Researcher: The target is a bacterial mobilisation domain-containing protein, or possibly one domain of it. Its site is largely helical and faces a 63-residue minibinder whose two helices are joined by a loop.

Target sequence: MRKRNYTVTIRMNKAEYDLLQNKVKESGQTQQAVVIHAIAGLKIASAEEVEELKKLNLMLAEMLSQLRGVATNINQIARKMNAGGFIPREDILHYLNQNIRNYRKESEKIWQSIRQLISGQILMEQ

Starting binder: MLEILKIAEKQQQGLYDFIEILIELVKDNDYFADNLAQLKGKRIKVKAALNKIRQAIKEEEAQ

Co-folded model of the target and the binder:
Amino acid sequence: MRKRNYTVTIRMNKAEYDLLQNKVKESGQTQQAVVIHAIAGLKIASAEEVEELKKLNLMLAEMLSQLRGVATNINQIARKMNAGGFIPREDILHYLNQNIRNYRKESEKIWQSIRQLISGQILMEQ
Amino acid sequence: MLEILKIAEKQQQGLYDFIEILIELVKDNDYFADNLAQLKGKRIKVKAALNKIRQAIKEEEAQ
């Protein structure tokens, strides 16, 4: 008597097929077992979770826009200080501009990781 | 979700703090009056976004 009697057919491109075969080779399990174990560990986001992730993405996009706007303001102020001869404040603005650039770069790395999460990357707990 | 929101809060707070420093640098000099006005406007928007993040954190921590 068969314990598994439902069949699903899936088409893959070459890269997807090679990934699956590598998992089979690495594990030493049957292809069926690899697929079933992968599905059992998969968390598919609910409609509510997808909507929350979309709201988060919009919020993060606004944060990035605001960060870029502040960097523009720093540059505008620095240029006006040069034109007006306000040298002591220019040194402080260059320091702040460097720090906000570094903060922006770190923020973009984090937001890129979050965008990959929103695009449907699988989350594995533990 | 909660960990991501806390990172976003920390980063948005940092941006707010940077705006405060810029305002302090230029607030007493009429030569920068237009720049000050723009920074005050950005401060309002950055604070509003920070409040939305904080509200989202509260909702995520609630049951």

Modeller: Every structure and binding effect discussed here is computed, and none is measured.

Researcher: Binder I19, in the first helix, rests on target V70, and I53, in the second, on target M59 and M63. Could I19Y with I53Y boost binding?

Modeller: No, predicted binding stays level, so the start remains the working design. Y19 hydrogen-bonds to target N73 and the V70 backbone, and Y53 to the backbone of target M59 and L60. Lost packing, including against M63, may offset those bonds.

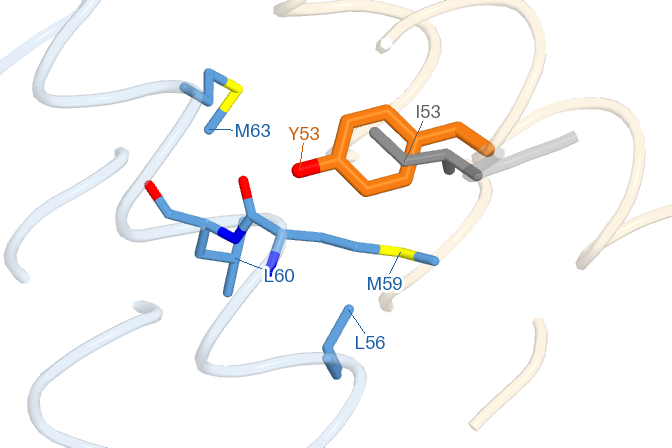
I53Y beside target M59, L60 and M63, with the old side chain gray, the new one orange and target residues blue. In every panel, a dashed line is a polar contact in that particular model; a bond that most other predictions lack is treated as absent in the text.

Researcher: Binder Q11, in the first helix, packs and hydrogen-bonds with target Y103 and S107. If built, would Q11H beat the working design?

Modeller: Most likely, yes: it is predicted to bind better and is carried forward. Histidine keeps the Y103 packing and the S107 bond. Its ring may suit the aromatic neighbour here, though no added contact explains the gain.

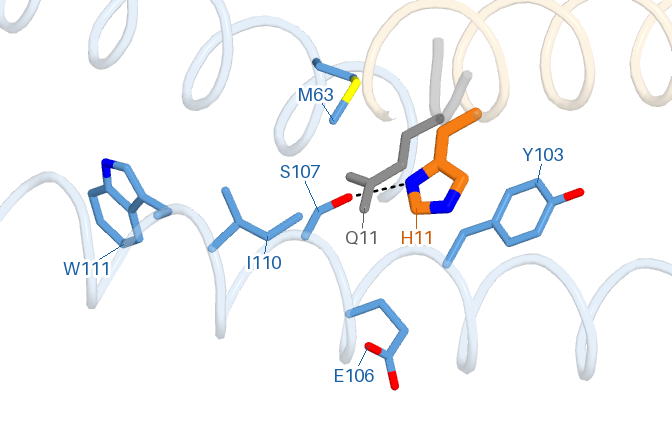
Q11H near target Y103, E106 and S107.

Researcher: Binder F18, in the first helix, touches target L96, N99, I100 and Y103, while Y31, in the loop, meets target K80, G84 and F86. Evaluate the effect of F18Q with Y31D.

Modeller: There is no discernible effect on predicted affinity, and neither is kept. Q18 still touches target L96 and I100, while D31 retains only a backbone hydrogen bond to K80. The contacts do not explain why those losses cost so little.

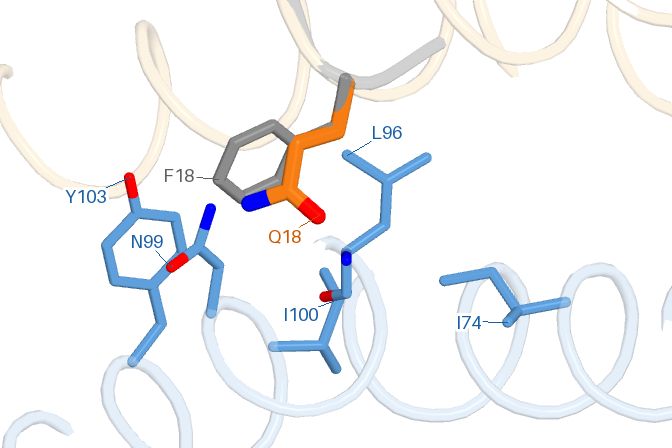
F18Q among target L96, N99, I100 and Y103.

Researcher: Binder L22, in the first helix, lies against target I74 and L96. Does L22Y outperform the working design?

Modeller: No, it is predicted to underperform, so leucine stays. Tyrosine keeps both contacts and bonds to the L96 backbone, but binder Q38 and L39 let go of target N73. The larger, more polar ring may disturb the surrounding fit.

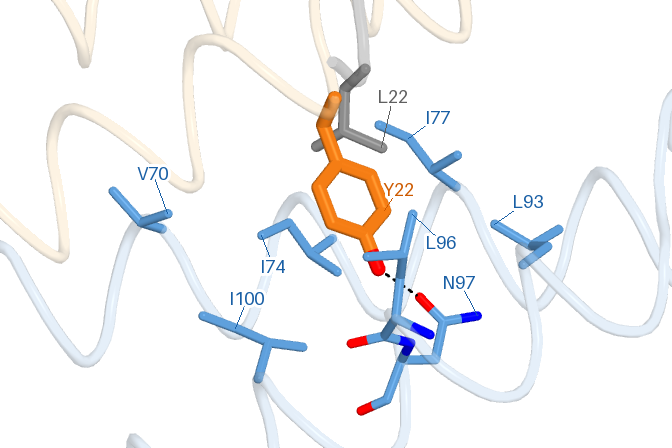
L22Y among target I74, I77, L93 and L96.

Researcher: Binder L15, in the first helix, touches target Q66, L67 and V70, and F18 still covers target L96, N99, I100 and Y103. Does L15I with F18D push affinity up or down?

Modeller: Up, by prediction, and both join the working design. I15 packs against target L67 and Y103, while D18 touches L96 and hydrogen-bonds to N99. A polar partner may suit that amide, but neither swap can be credited alone.

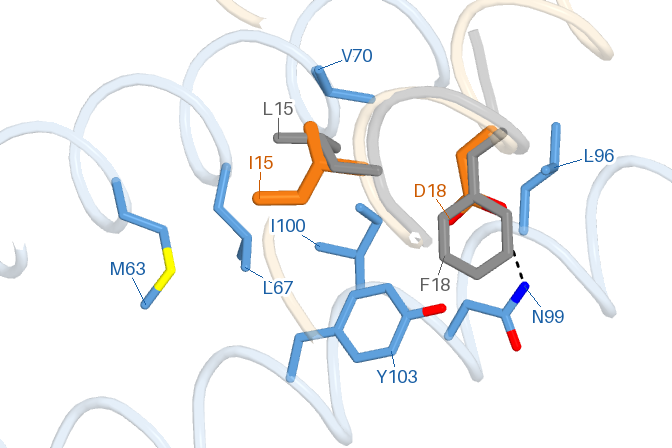
F18D and L15I with target L67, L96, N99 and Y103.

Researcher: Binder H11 now touches target M63, Y103 and E106 and bonds to S107. L25, late in the first helix, meets target M81 and R89. Could H11L with L25F boost binding?

Modeller: No, binding is expected to stay level, and both are set aside. L11 keeps the packing but loses the bond, while F25 adds target I77, I92 and L93. The loss and gain may cancel.

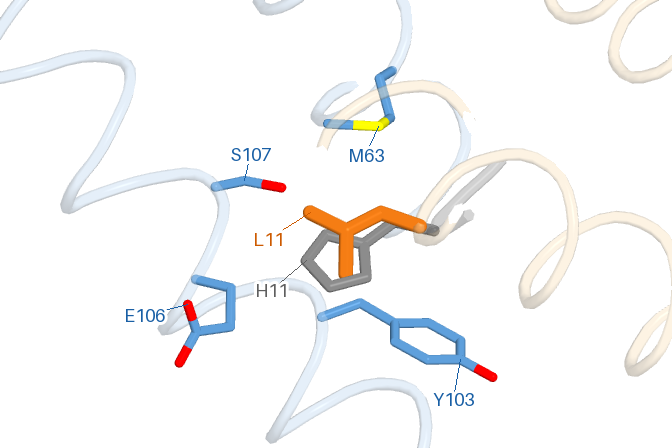
H11L beside target M63, Y103, E106 and S107.

Researcher: Binder Y31 hydrogen-bonds with target K80 and lies against K80, G84 and F86. A56, in the second helix, touches target M59. Would a variant with Y31I and A56V beat the working design?

Modeller: Probably not; it falls far short in the predictions. I31 keeps its backbone bond to target K80 but packs only against F86, and V56 just grazes M59. Reduced loop contact or valine's poorer fit in a helix could contribute.

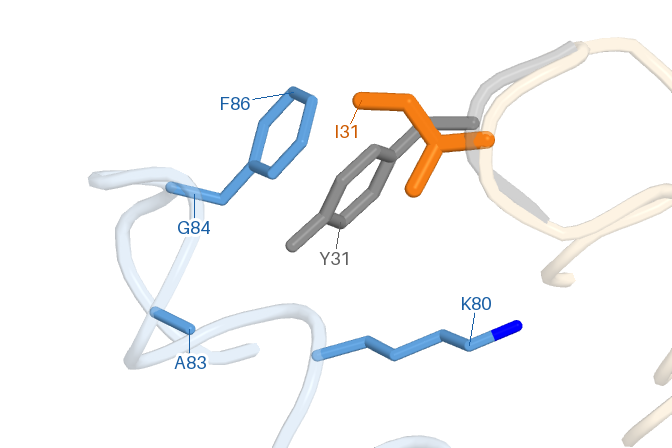
Y31I near target K80, G84 and F86.

Researcher: Binder N35, early in the second helix, touches target I77 and, like Y31, hydrogen-bonds to target K80. How does Y31D with N35T affect affinity?

Modeller: Predicted affinity decreases sharply. D31 keeps only its backbone bond to target K80, and T35 touches I77 but loses the K80 bond. Since Y31D is tolerated alongside F18Q, the cause may be threonine or the weakening of two K80 partners together.

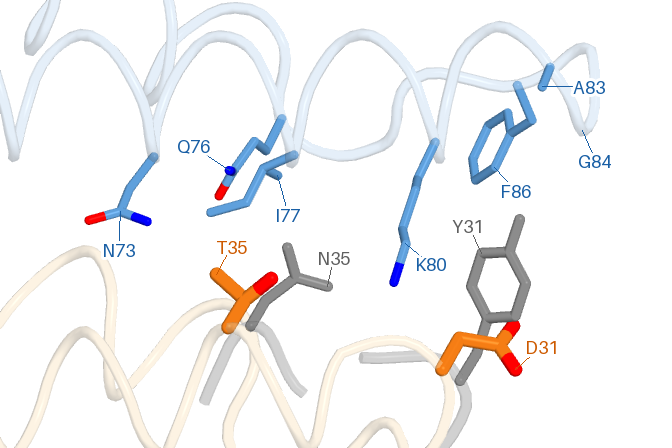
Y31D and N35T around target I77, K80 and F86.

Researcher: Along the binder's second helix, K42 touches target N73, V46 touches Q66, and A49 hardly reaches E62 and Q66. Does a variant with K42F, V46L and A49G outperform the working design?

Modeller: No, it is predicted to underperform badly. F42 shifts to target G69 and V70, L46 stays on Q66, and G49 has no lasting contact. Binder H11 also loses target Y103 and S107. Glycine may loosen the helix while the bulkier residues displace it.

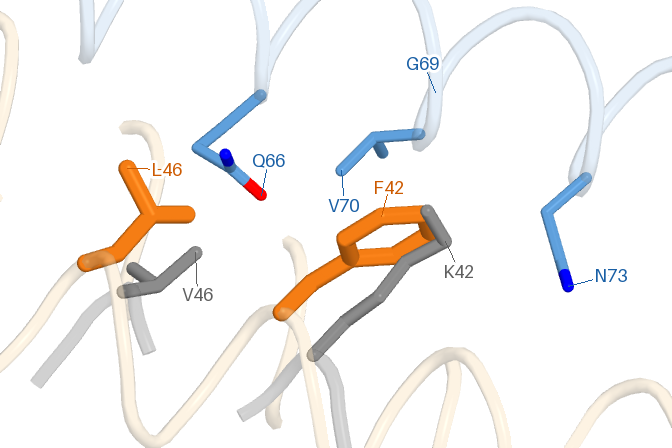
K42F and V46L facing target Q66, G69, V70 and N73.

Researcher: In the binder's first helix, I7 touches target I110, A8 brushes L60 and M63, and I15 meets L67 and Y103. Which way do I7R, A8M and I15L together push affinity?

Modeller: Up, as modelled, and all three are carried forward. R7 keeps target I110 and forms a salt bridge with E106. M8 reaches target L56, M59, L60, M63 and I110, while L15 spans Q66, L67, V70 and Y103. Filling hydrophobic space and pairing charges probably help, though the contributions cannot be separated.

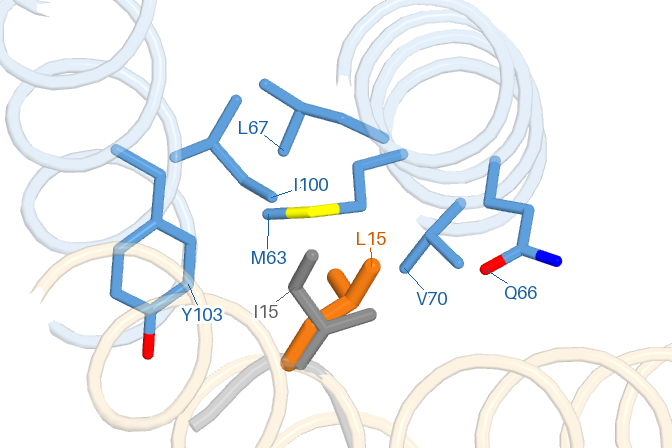
I15L among target Q66, L67, V70 and Y103.

Researcher: Binder M1 touches target E52, L53 and L56, nearby L5 touches L56, and K45 makes a backbone bond to target Q66. Could M1S, L5F and K45N boost binding?

Modeller: No, computed binding stays level, so none is kept. S1 trades the target leucines for a hydrogen bond to E52, F5 adds M59, and N45 preserves the backbone bond, which needs no particular side chain. The exchanges seem to balance.

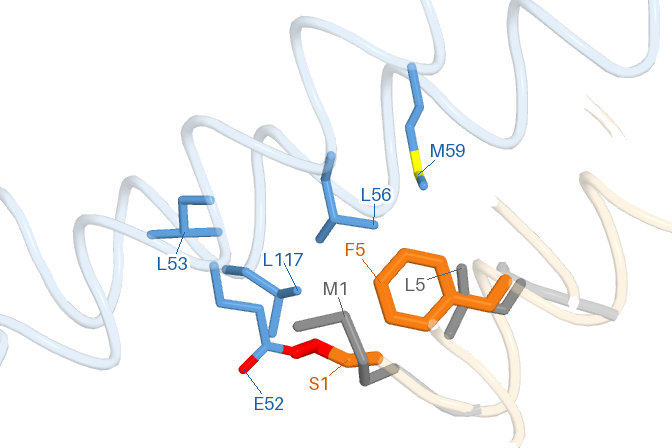
M1S and L5F near target E52, L53, L56 and M59.

Researcher: Binder M1 still lies on target E52, L53 and L56, and L15 on target Q66, L67, V70 and Y103. If built, would M1G with L15K beat the working design?

Modeller: Probably not; predicted binding is far worse, and no reliable bound arrangement emerges from which to read contacts. Burying lysine's charge among hydrophobic residues is a plausible cause, although glycine also removes the terminal side chain.

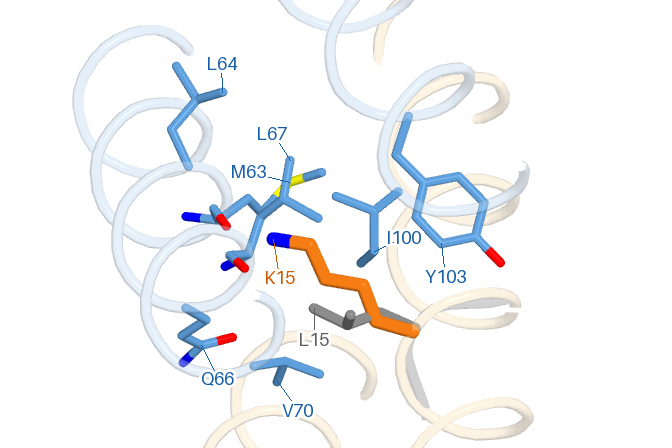
L15K, overlaid on the earlier design's pose, among target Q66, L67, V70 and Y103.

Researcher: Binder I19 rests on target V70, and A49 skims target E62 and Q66. Evaluate I19A with A49E.

Modeller: Predicted affinity shows no discernible change, and the working design stands. A19 makes no steady contact, but binder L22 gains target N73 and I77, perhaps compensating. E49 touches the like-charged target E62, which loses its salt bridge to binder K52.

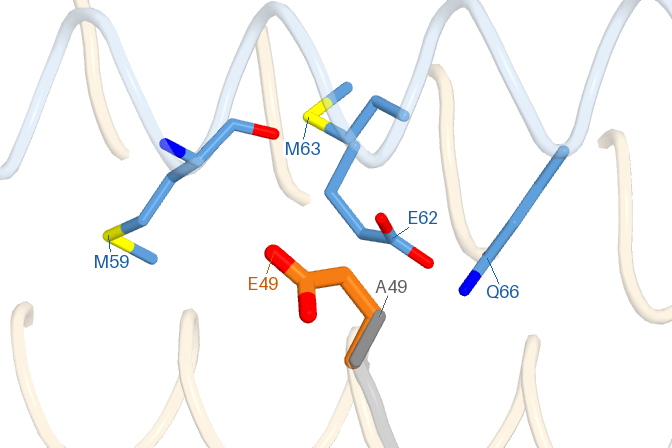
A49E near target E62 and Q66.

Researcher: Binder N29, in the loop, touches target F86. Does N29W outperform the working design?

Modeller: No, they are predicted to perform alike, so asparagine stays. Tryptophan meets the same F86, and binder Y31 gains a bond to the target G84 backbone. The large ring finds no further partner, which may explain the tie.

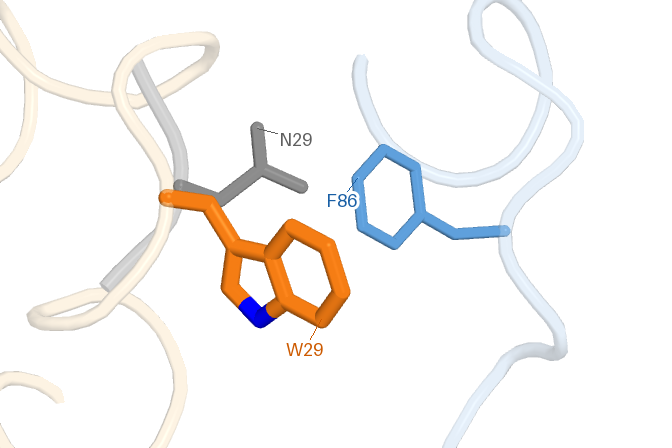
N29W beside target F86.

Researcher: Binder I53 sits against target M59 and M63. In your opinion, does I53V push affinity up or down?

Modeller: Neither direction, the predictions suggest, and isoleucine is retained. The shorter valine keeps target M59 and loses M63. That contact seems dispensable, perhaps because the binder's first helix also covers M63.

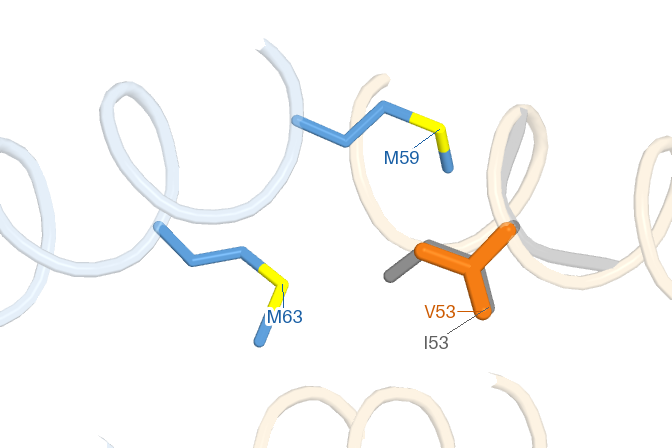
I53V beside target M59 and M63.

Researcher: Binder H11 now touches only target Y103, while Y31 still engages target K80, G84 and F86. Could H11Q with Y31D boost binding?

Modeller: No, predicted binding stays level, and neither is adopted. Q11 touches target E106, D31 keeps only its backbone bond to K80, and binder F32 gains target I77. Histidine's earlier advantage may depend on the surrounding sequence; the contacts do not settle it.

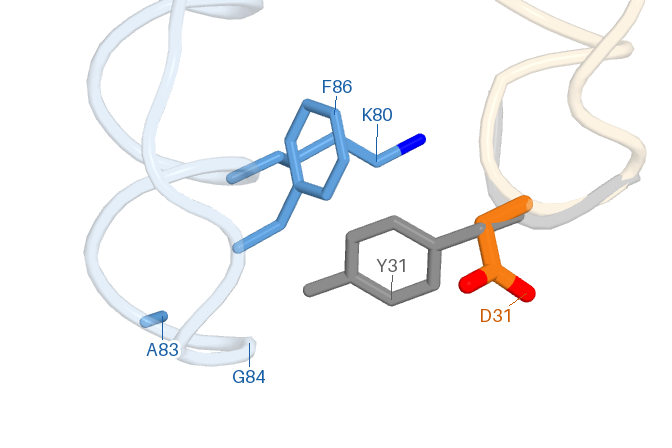
Y31D near target K80, G84 and F86.

Researcher: Binder L15 lies against target Q66, L67, V70 and Y103. K42 touches target G69 and N73 and hydrogen-bonds to the latter. Would L15F with K42V beat the working design?

Modeller: Probably not; it is predicted to fall short. F15 adds target I100, but V42 touches only V70, and binder I4 and M8 lose target L56 and M63, respectively. Crowding by the ring, the missing N73 bond, or both may be responsible.

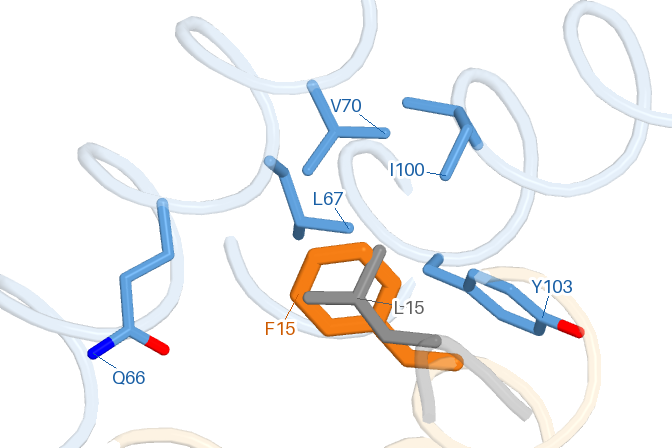
L15F among target Q66, L67, V70, I100 and Y103.

Researcher: Which design comes out best overall?

Modeller: The one carrying I7R, A8M, Q11H and F18D, with position 15 back at leucine. It is predicted to bind far better than the start, with a confidently modelled interface.

Final binder: MLEILKRMEKHQQGLYDDIEILIELVKDNDYFADNLAQLKGKRIKVKAALNKIRQAIKEEEAQ

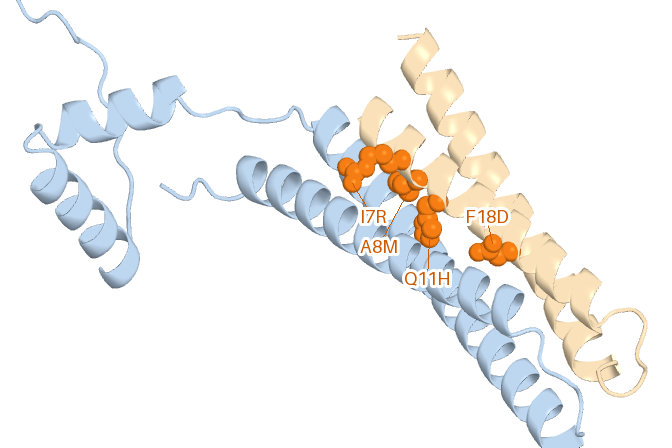
The final complex, with the target pale blue, the binder pale orange and side chains that differ from the start as orange spheres.

Researcher: What does this target want from a binder?

Modeller: The predictions favor a first helix with fitted hydrophobic side chains: methionine at 8 against target L56, M59, L60 and M63, leucine at 15 against L67 and V70, and leucine at 22 against I74 and L96. Polar partners flank them, with arginine at 7 for target E106, histidine at 11 for Y103 and aspartate at 18 for N99. Only histidine's gain is seen in isolation.

They also favor keeping binder N35's bond to target K80, particularly if Y31 is replaced, and K42 beside target N73. Binder positions 19, 29 and 53 tolerate the swaps tried. Avoid tyrosine at 22 and, on the weaker evidence of combined swaps, lysine or phenylalanine at 15, hydrophobic residues at 42, glycine at 49, and Y31I with A56V.